Client: The target is a dATP/dGTP diphosphohydrolase N-terminal domain-containing protein from a marine sediment metagenome.

Target sequence: MKPSKVLTKAAKLLTQKTWCTGCAAARADGYGVDPNDRWAAHWCLLGACCKILDLERPYQLPKDLLSYIIEGICDVEPNIMGWDLGTNPSPSDYTKVIGSWNDYQVSYKDIRGALLAAVQHAERDESHE

Starting minibinder: DDYYLEYYYQRFRRVLRRRAASGDAGSAMTPEMKEAFRALLRLGRAKSAEEAEEIYRELDRLL

Predicted starting complex, target first:
């Protein structure tokens, strides 16, 4: 599945009611579960992408997808202060930055904005393939 | 290899350090700094020498 399609589906999955912080995914009662669990009802940004790709953990997400997400966050976040990813970040390096940013948000509004911006970056790259 | 990515990443770090030293440590990245950061992300994803060279020219202008 192309990165732009994953991001578009994640942006449709997440709403004010389905978005969460503090874990990748949770049941309706708040109990943390894997993002692809049949009882998952809430997801963070990374968990939503995992759900779309049928993955259990954010570190399994493709690095290019994670890179598009960070690019999208950069578009909407006014206070990027010291993100030091290095030259060859691991999946965990990406997910720590994205997860921390997700959990700092007070509402899903900027989560959606970052995802839609990431779609545009991915679509631009995909149009040259 | 990652030689050019490391080179431009170190230039970006110097920009960050200079801004911090001037007392702007609590300030958001400028539009040019954000553009450079996004270009570094694109360079890390680049799949061809031609794509990378376009990004190098962009980074030379920004940093």
């Amino acid at each position: 599945m192309k990165p732009s399609k994953v991001l578009t589906k994640a942006a449709k999955l997440l709403t004010q009611k389905t978005w969460c912080t503090g874990c990748a995914a949770a049941r309706a009662d708040g109990y943390g579960v894997d993002p692809n669990d049949r009882w998952a009802a809430h997801w963070c940004l990374l968990g939503a992408c995992c759900k779309i790709l049928d993955l259990e953990r954010p570190y399994q997400l493709p690095k290019d997808l994670l890179s598009y997400i960070i690019e999208g966050i950069c578009d909407v976040e006014p206070n990027i202060m010291g993100w030091d990813l290095g030259t060859n970040p691991s999946p965990s390096d990406y997910t720590k930055v994205i997860g921390s940013w997700n959990d700092y948000q007070v509402s899903y509004k900027d989560i959606r904005g970052a995802l839609l911006a990431a779609v545009q970056h991915a679509e631009r790259d995909e149009s040259h393939e | 290899d990652d030689y050019y990515l490391e080179y431009y990443y170190q230039r970006f770090r110097r920009v960050l350090r200079r801004r911090a030293a001037s007392g702007d440590a609590g300030s958001a990245m400028t539009p040019e700094m954000k553009e450079a950061f996004r270009a570094l992300l694109r360079l890390g994803r680049a799949k061809s020498a031609e794509e990378a060279e376009e990004i190098y020219r962009e980074l030379d202008r920004l940093l």

Consultant: All structures and binding effects discussed here are predicted; none are measured.

Client: Would the R45V mutant bind less well than the starting design, our template?

Consultant: Yes, far less well, by prediction. Arg45, in the binder's second helix, forms salt bridges with target Glu71 and Asp125, hydrogen-bonds to Ser67 and lies against Asp64 and Tyr68. With valine, no reliable binding pose emerges, probably because it lacks both the charge and the reach this acidic patch calls for.

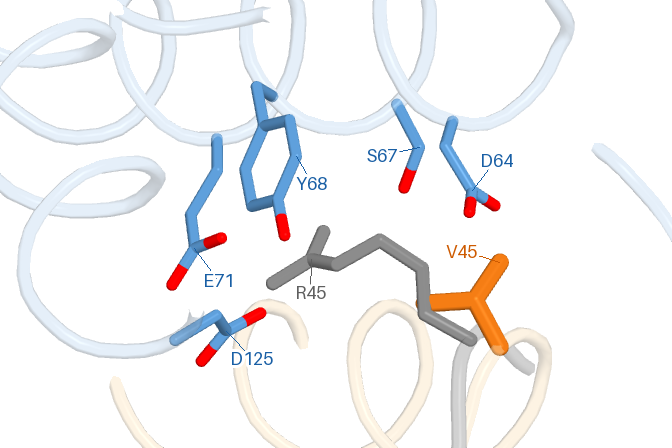
R45V overlaid on the template's pose, with the old side chain gray, the new one orange and target Asp64, Ser67, Tyr68, Glu71 and Asp125 blue. Throughout, dashed lines are the polar contacts of just the one model drawn; a bond that most other predictions lack is treated as absent in the text.

Client: Does F37M/R45I render the binder less effective?

Consultant: Yes, it is predicted to be much less effective, with no dependable pose. Binder Phe37, also in helix 2, normally nestles against target Ile70, Cys74, Trp83 and Leu85. Methionine gives up that ring, while isoleucine cannot make arginine's salt bridges. This mutant alone cannot separate the two effects.

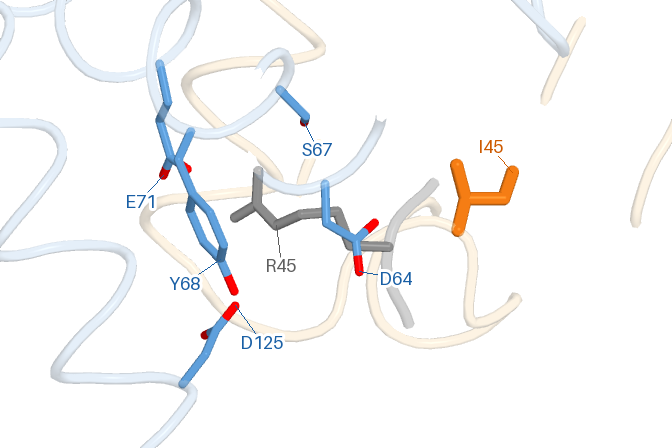
R45I overlaid on the template's pose, beside target Asp64, Ser67, Tyr68, Glu71 and Asp125.

Client: What would you expect from F37R?

Consultant: Expect far weaker binding. The binder can no longer be placed with confidence. Arginine would bring a charge into the hydrophobic patch around target Ile70 and Leu85, where shedding its water is probably costly.

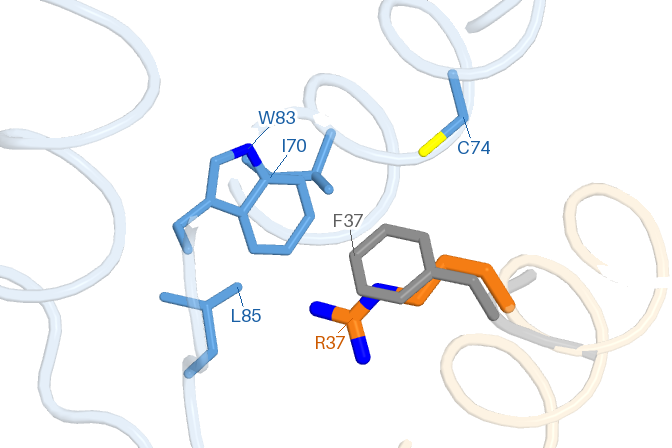
F37R with target Ile70, Cys74, Trp83 and Leu85.

Client: For L5S/A25I, which way does binding move?

Consultant: Neither way appreciably, in the prediction, so the template stays. In binder helix 1, Ser5 touches target Thr87 as leucine does. The binder's loop residue Ala25 only grazes target Met81, and isoleucine finds no lasting contact, so its extra hydrophobic surface seems to go unused.

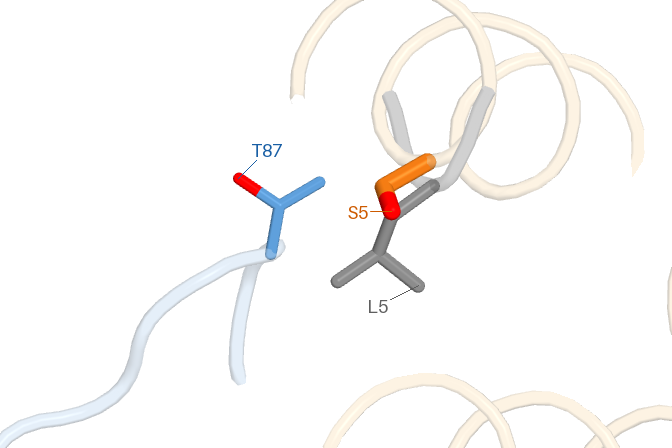
L5S with target Thr87.

Client: True or false: A25K/R38Y no longer binds as well as the template.

Consultant: True; predicted binding falls sharply, and no pose is trustworthy. Arg38, in binder helix 2, rests against target Glu71 and Cys74 and forms a salt bridge with Asp75, which neutral tyrosine cannot do. That is a plausible cause, though the new loop lysine may contribute.

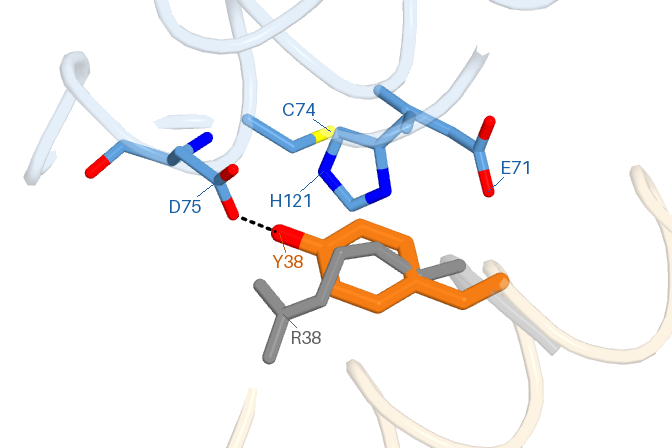
R38Y with target Glu71, Cys74, Asp75 and His121.

Client: Would you classify binding with L16Y/M29N as increased, decreased or unchanged?

Consultant: Increased, as modelled. In binder helix 1, Leu16 has no stable partner, whereas tyrosine reaches target Ile80 and Trp83. In the binder's loop, Met29 simply leans on target Ile80, whereas asparagine hydrogen-bonds to that residue's backbone and to Asn79. The larger ring, the new hydrogen bonds or both could account for the gain. Both edits enter the template.

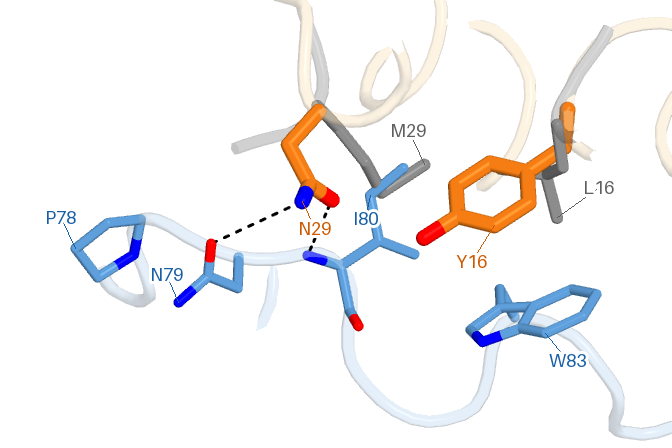
L16Y/M29N with target Pro78, Asn79, Ile80 and Trp83.

Client: Would A28G/R45D bind less well than this new template?

Consultant: Yes, the prediction is far worse, with no credible pose. The binder's loop residue Ala28 only brushes target Ile80, though glycine may loosen the loop. The likelier problem is Asp45, which replaces the salt bridges to target Glu71 and Asp125 with a repelling charge.

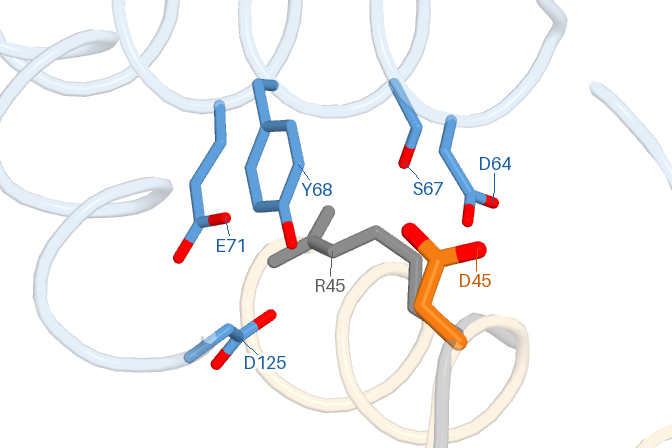
R45D overlaid on the template's pose, beside target Asp64, Ser67, Tyr68, Glu71 and Asp125.

Client: Does R45K make the binder less effective?

Consultant: Yes, less effective in the prediction, though the drop is smaller than with valine. Lysine keeps the charge but merely skims target Ser67, and the salt bridges disappear. Contacts elsewhere rearrange, with binder Tyr16 and Asn29 losing interactions with target Ile80. Charge alone seems insufficient: arginine's longer, branched end can engage several partners at once.

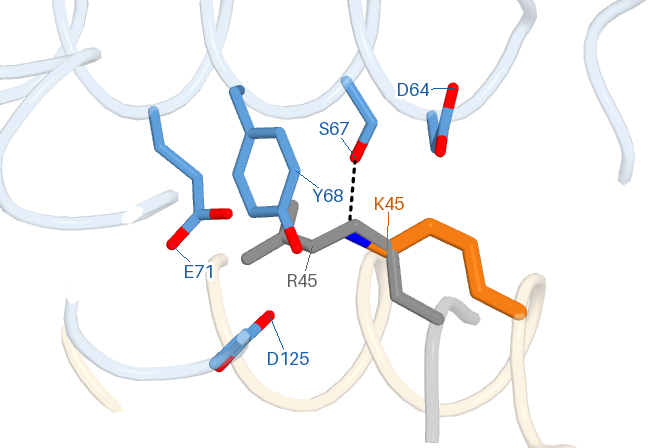
R45K with target Asp64, Ser67, Tyr68, Glu71 and Asp125.

Client: What would you expect if N29S were applied?

Consultant: Expect roughly unchanged binding, so the template keeps Asn29. The shorter serine loses the hydrogen bonds to target Asn79 and Ile80, but binder Phe12 and Met33 now meet target Met81, which may compensate. Those hydrogen bonds appear dispensable here.

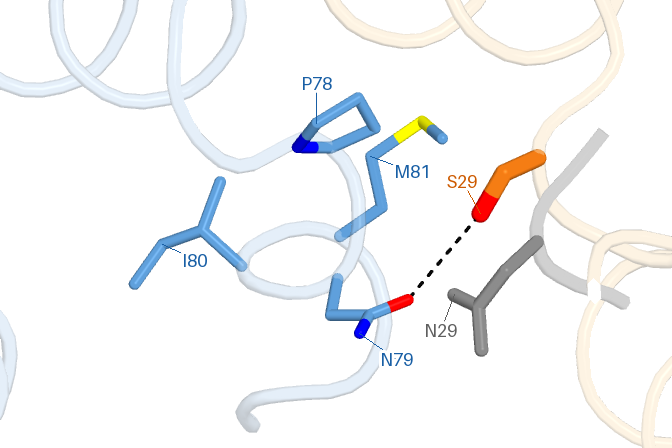
N29S with target Pro78, Asn79, Ile80 and Met81.

Client: For E6S, what is the direction of any change?

Consultant: Upward: computed binding improves, and Ser6 joins the template. Both glutamate and serine at this helix 1 position touch and hydrogen-bond to target Thr87, so the local contacts do not explain the gain. The pose shifts, however. Binder Tyr9 gains packing against target Leu85 and Pro89, and binder Gln10 against Thr87, while some other contacts lapse. The smaller, neutral side chain may let the helix settle better on this target loop.

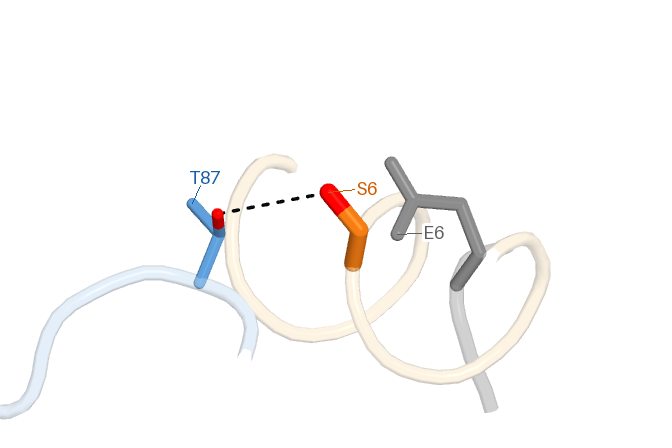
E6S with target Thr87.

Client: True or false: with F37M alone, the binder falls short of the template.

Consultant: True, its predicted binding is much weaker. In the template, Phe37 contacts target Ile70, Cys74, Met81 and Leu85; methionine retains only Cys74 and Leu85. Hydrophobicity is apparently not enough, and the broad, rigid ring probably fills this patch better than a flexible chain.

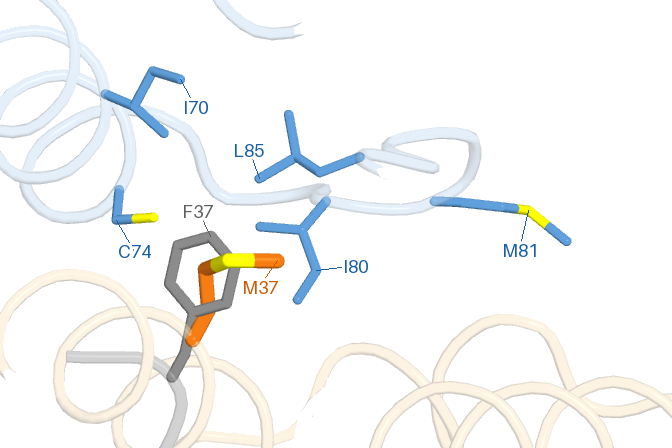
F37M with target Ile70, Cys74, Ile80, Met81 and Leu85.

Client: Is binding increased, decreased or unchanged with D1N?

Consultant: Essentially unchanged, by prediction. Neither aspartate nor asparagine at the binder's N-terminus makes persistent contact with the target, so the charge there seems to matter little. The template keeps Asp1.

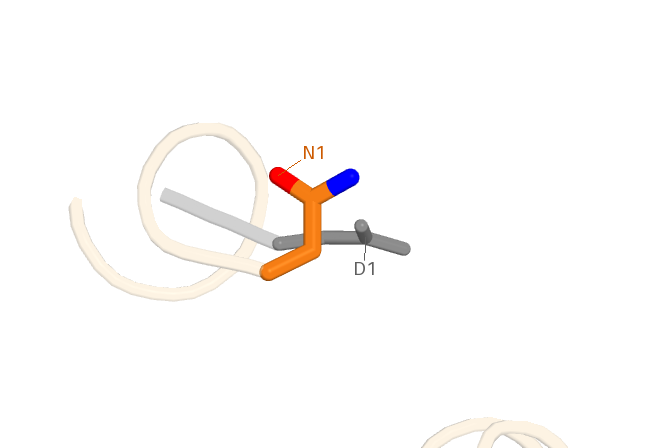
D1N, with no target residue near enough to draw.

Client: Would Q10G/R38H bind less well than the template?

Consultant: No, it is expected to bind about as well, and neither edit is kept. Glycine gives up binder Gln10's contact with target Thr87. Binder His38 replaces the salt bridge with hydrogen bonds to target Glu71 and Asp75. This suggests that a well-placed hydrogen-bond donor can stand in for arginine at this position.

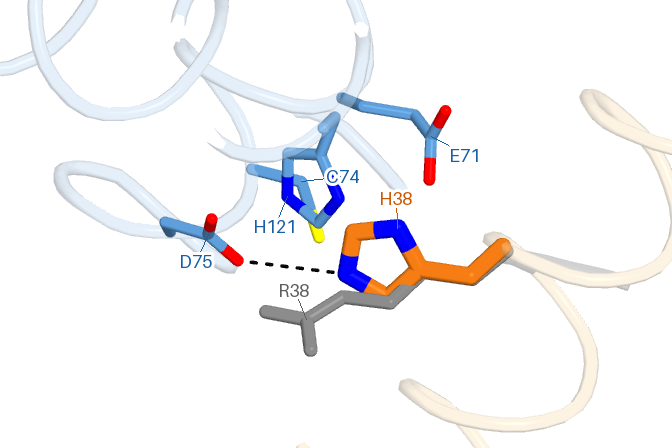
R38H with target Glu71, Cys74, Asp75 and His121.

Client: Does Y16N/L41F render the binder less effective?

Consultant: Yes, far less effective as modelled, with no convincing pose. In the template, Tyr16 now lies against target Met81 and Gly82, and Leu41, in helix 2, against target Ile70 and Glu71. Asparagine removes a broad packing surface, and phenylalanine may crowd leucine's space. Either or both could be responsible.

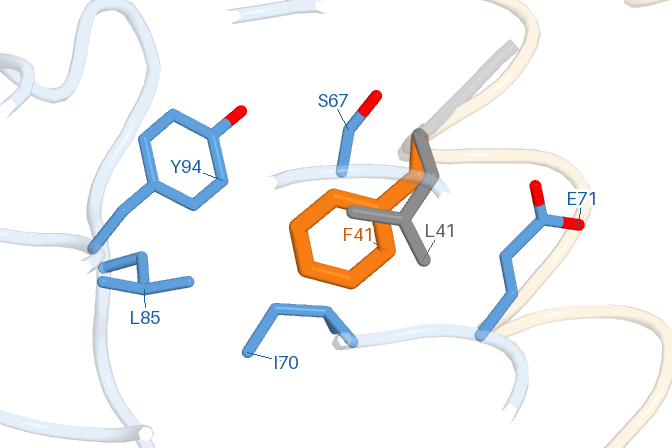
L41F with target Ser67, Ile70, Glu71, Leu85 and Tyr94.

Client: What would you expect from D2N/Y9K?

Consultant: Expect weaker binding. In binder helix 1, position 2 just brushes target Asn88 with either residue. Binder Tyr9, however, spreads across target Leu85, Thr87 and Pro89, while lysine keeps only Thr87, and binder Ser6 loses its hold on that threonine. Losing a ring suited to leucine and proline is the likelier cause, although no mutant isolates it.

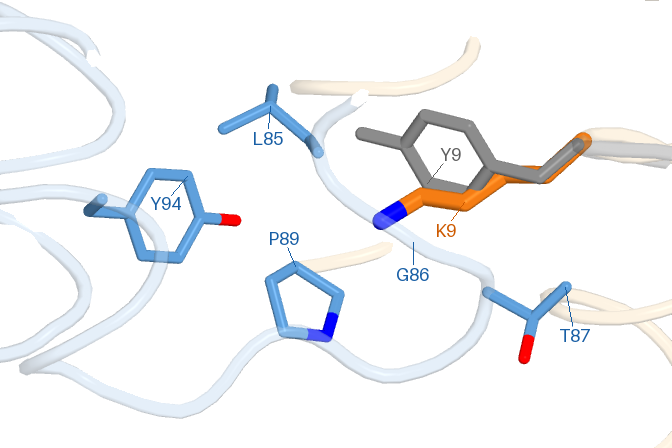
Y9K with target Leu85, Gly86, Thr87, Pro89 and Tyr94.

Client: For L5T/K34I, which way does binding go?

Consultant: Upward: predicted binding improves, and both edits are kept. Binder Leu5 only skims target Thr87 and Asn88, whereas threonine sits against Asn88. In binder helix 2, Lys34 touches target Pro78 and Met81; isoleucine keeps just Met81, but may be a better hydrophobic match for it. The backbone of binder Leu41 also gains a hydrogen bond to target Ser67. Neither edit can be credited alone.

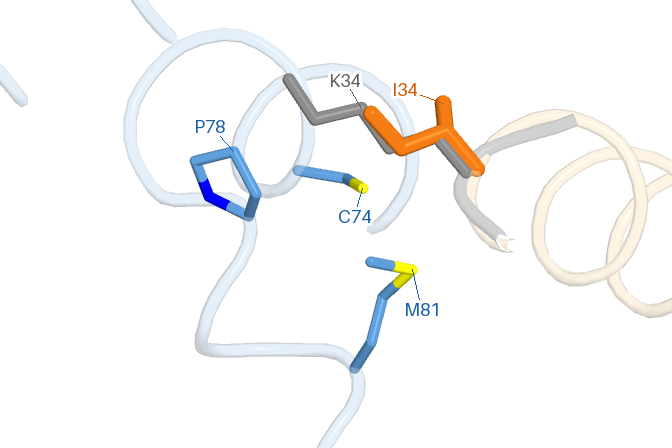
K34I with target Cys74, Pro78 and Met81.

Client: Which design comes out best overall?

Consultant: The one carrying L5T/E6S/L16Y/M29N/K34I. It is predicted to bind far better than the start, with a confidently modelled interface.

Final sequence: DDYYTSYYYQRFRRVYRRRAASGDAGSANTPEMIEAFRALLRLGRAKSAEEAEEIYRELDRLL

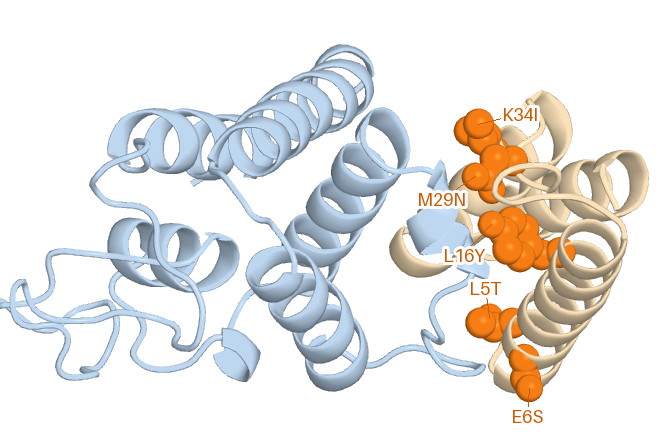
The final complex, with the target pale blue, the binder pale orange and the side chains changed from the start as orange spheres.

Client: What does this target want from a binder?

Consultant: The predictions favor two anchors on binder helix 2, both supported by single edits: arginine at 45, bridging target Glu71 and Asp125, and phenylalanine at 37, filling the hydrophobic patch around target Ile70, Cys74, Met81 and Leu85.

Paired edits give more tentative support to tyrosines at binder positions 9 and 16, against target Pro89 and Met81 respectively, along with leucine at 41, isoleucine at 34, and arginine or histidine at 38, facing target Asp75. Near target Thr87 and Asn88, the predictions favor small polar binder residues: serine at 6 and possibly threonine at 5. Binder positions 1 and 29 tolerate the mild polar swaps tried.

They argue against replacing either anchor, even with lysine at 45 or methionine at 37, and against putting a charge into the hydrophobic patch. Less certainly, they also discourage removing the rings at binder positions 9 and 16, or placing tyrosine at 38 or phenylalanine at 41.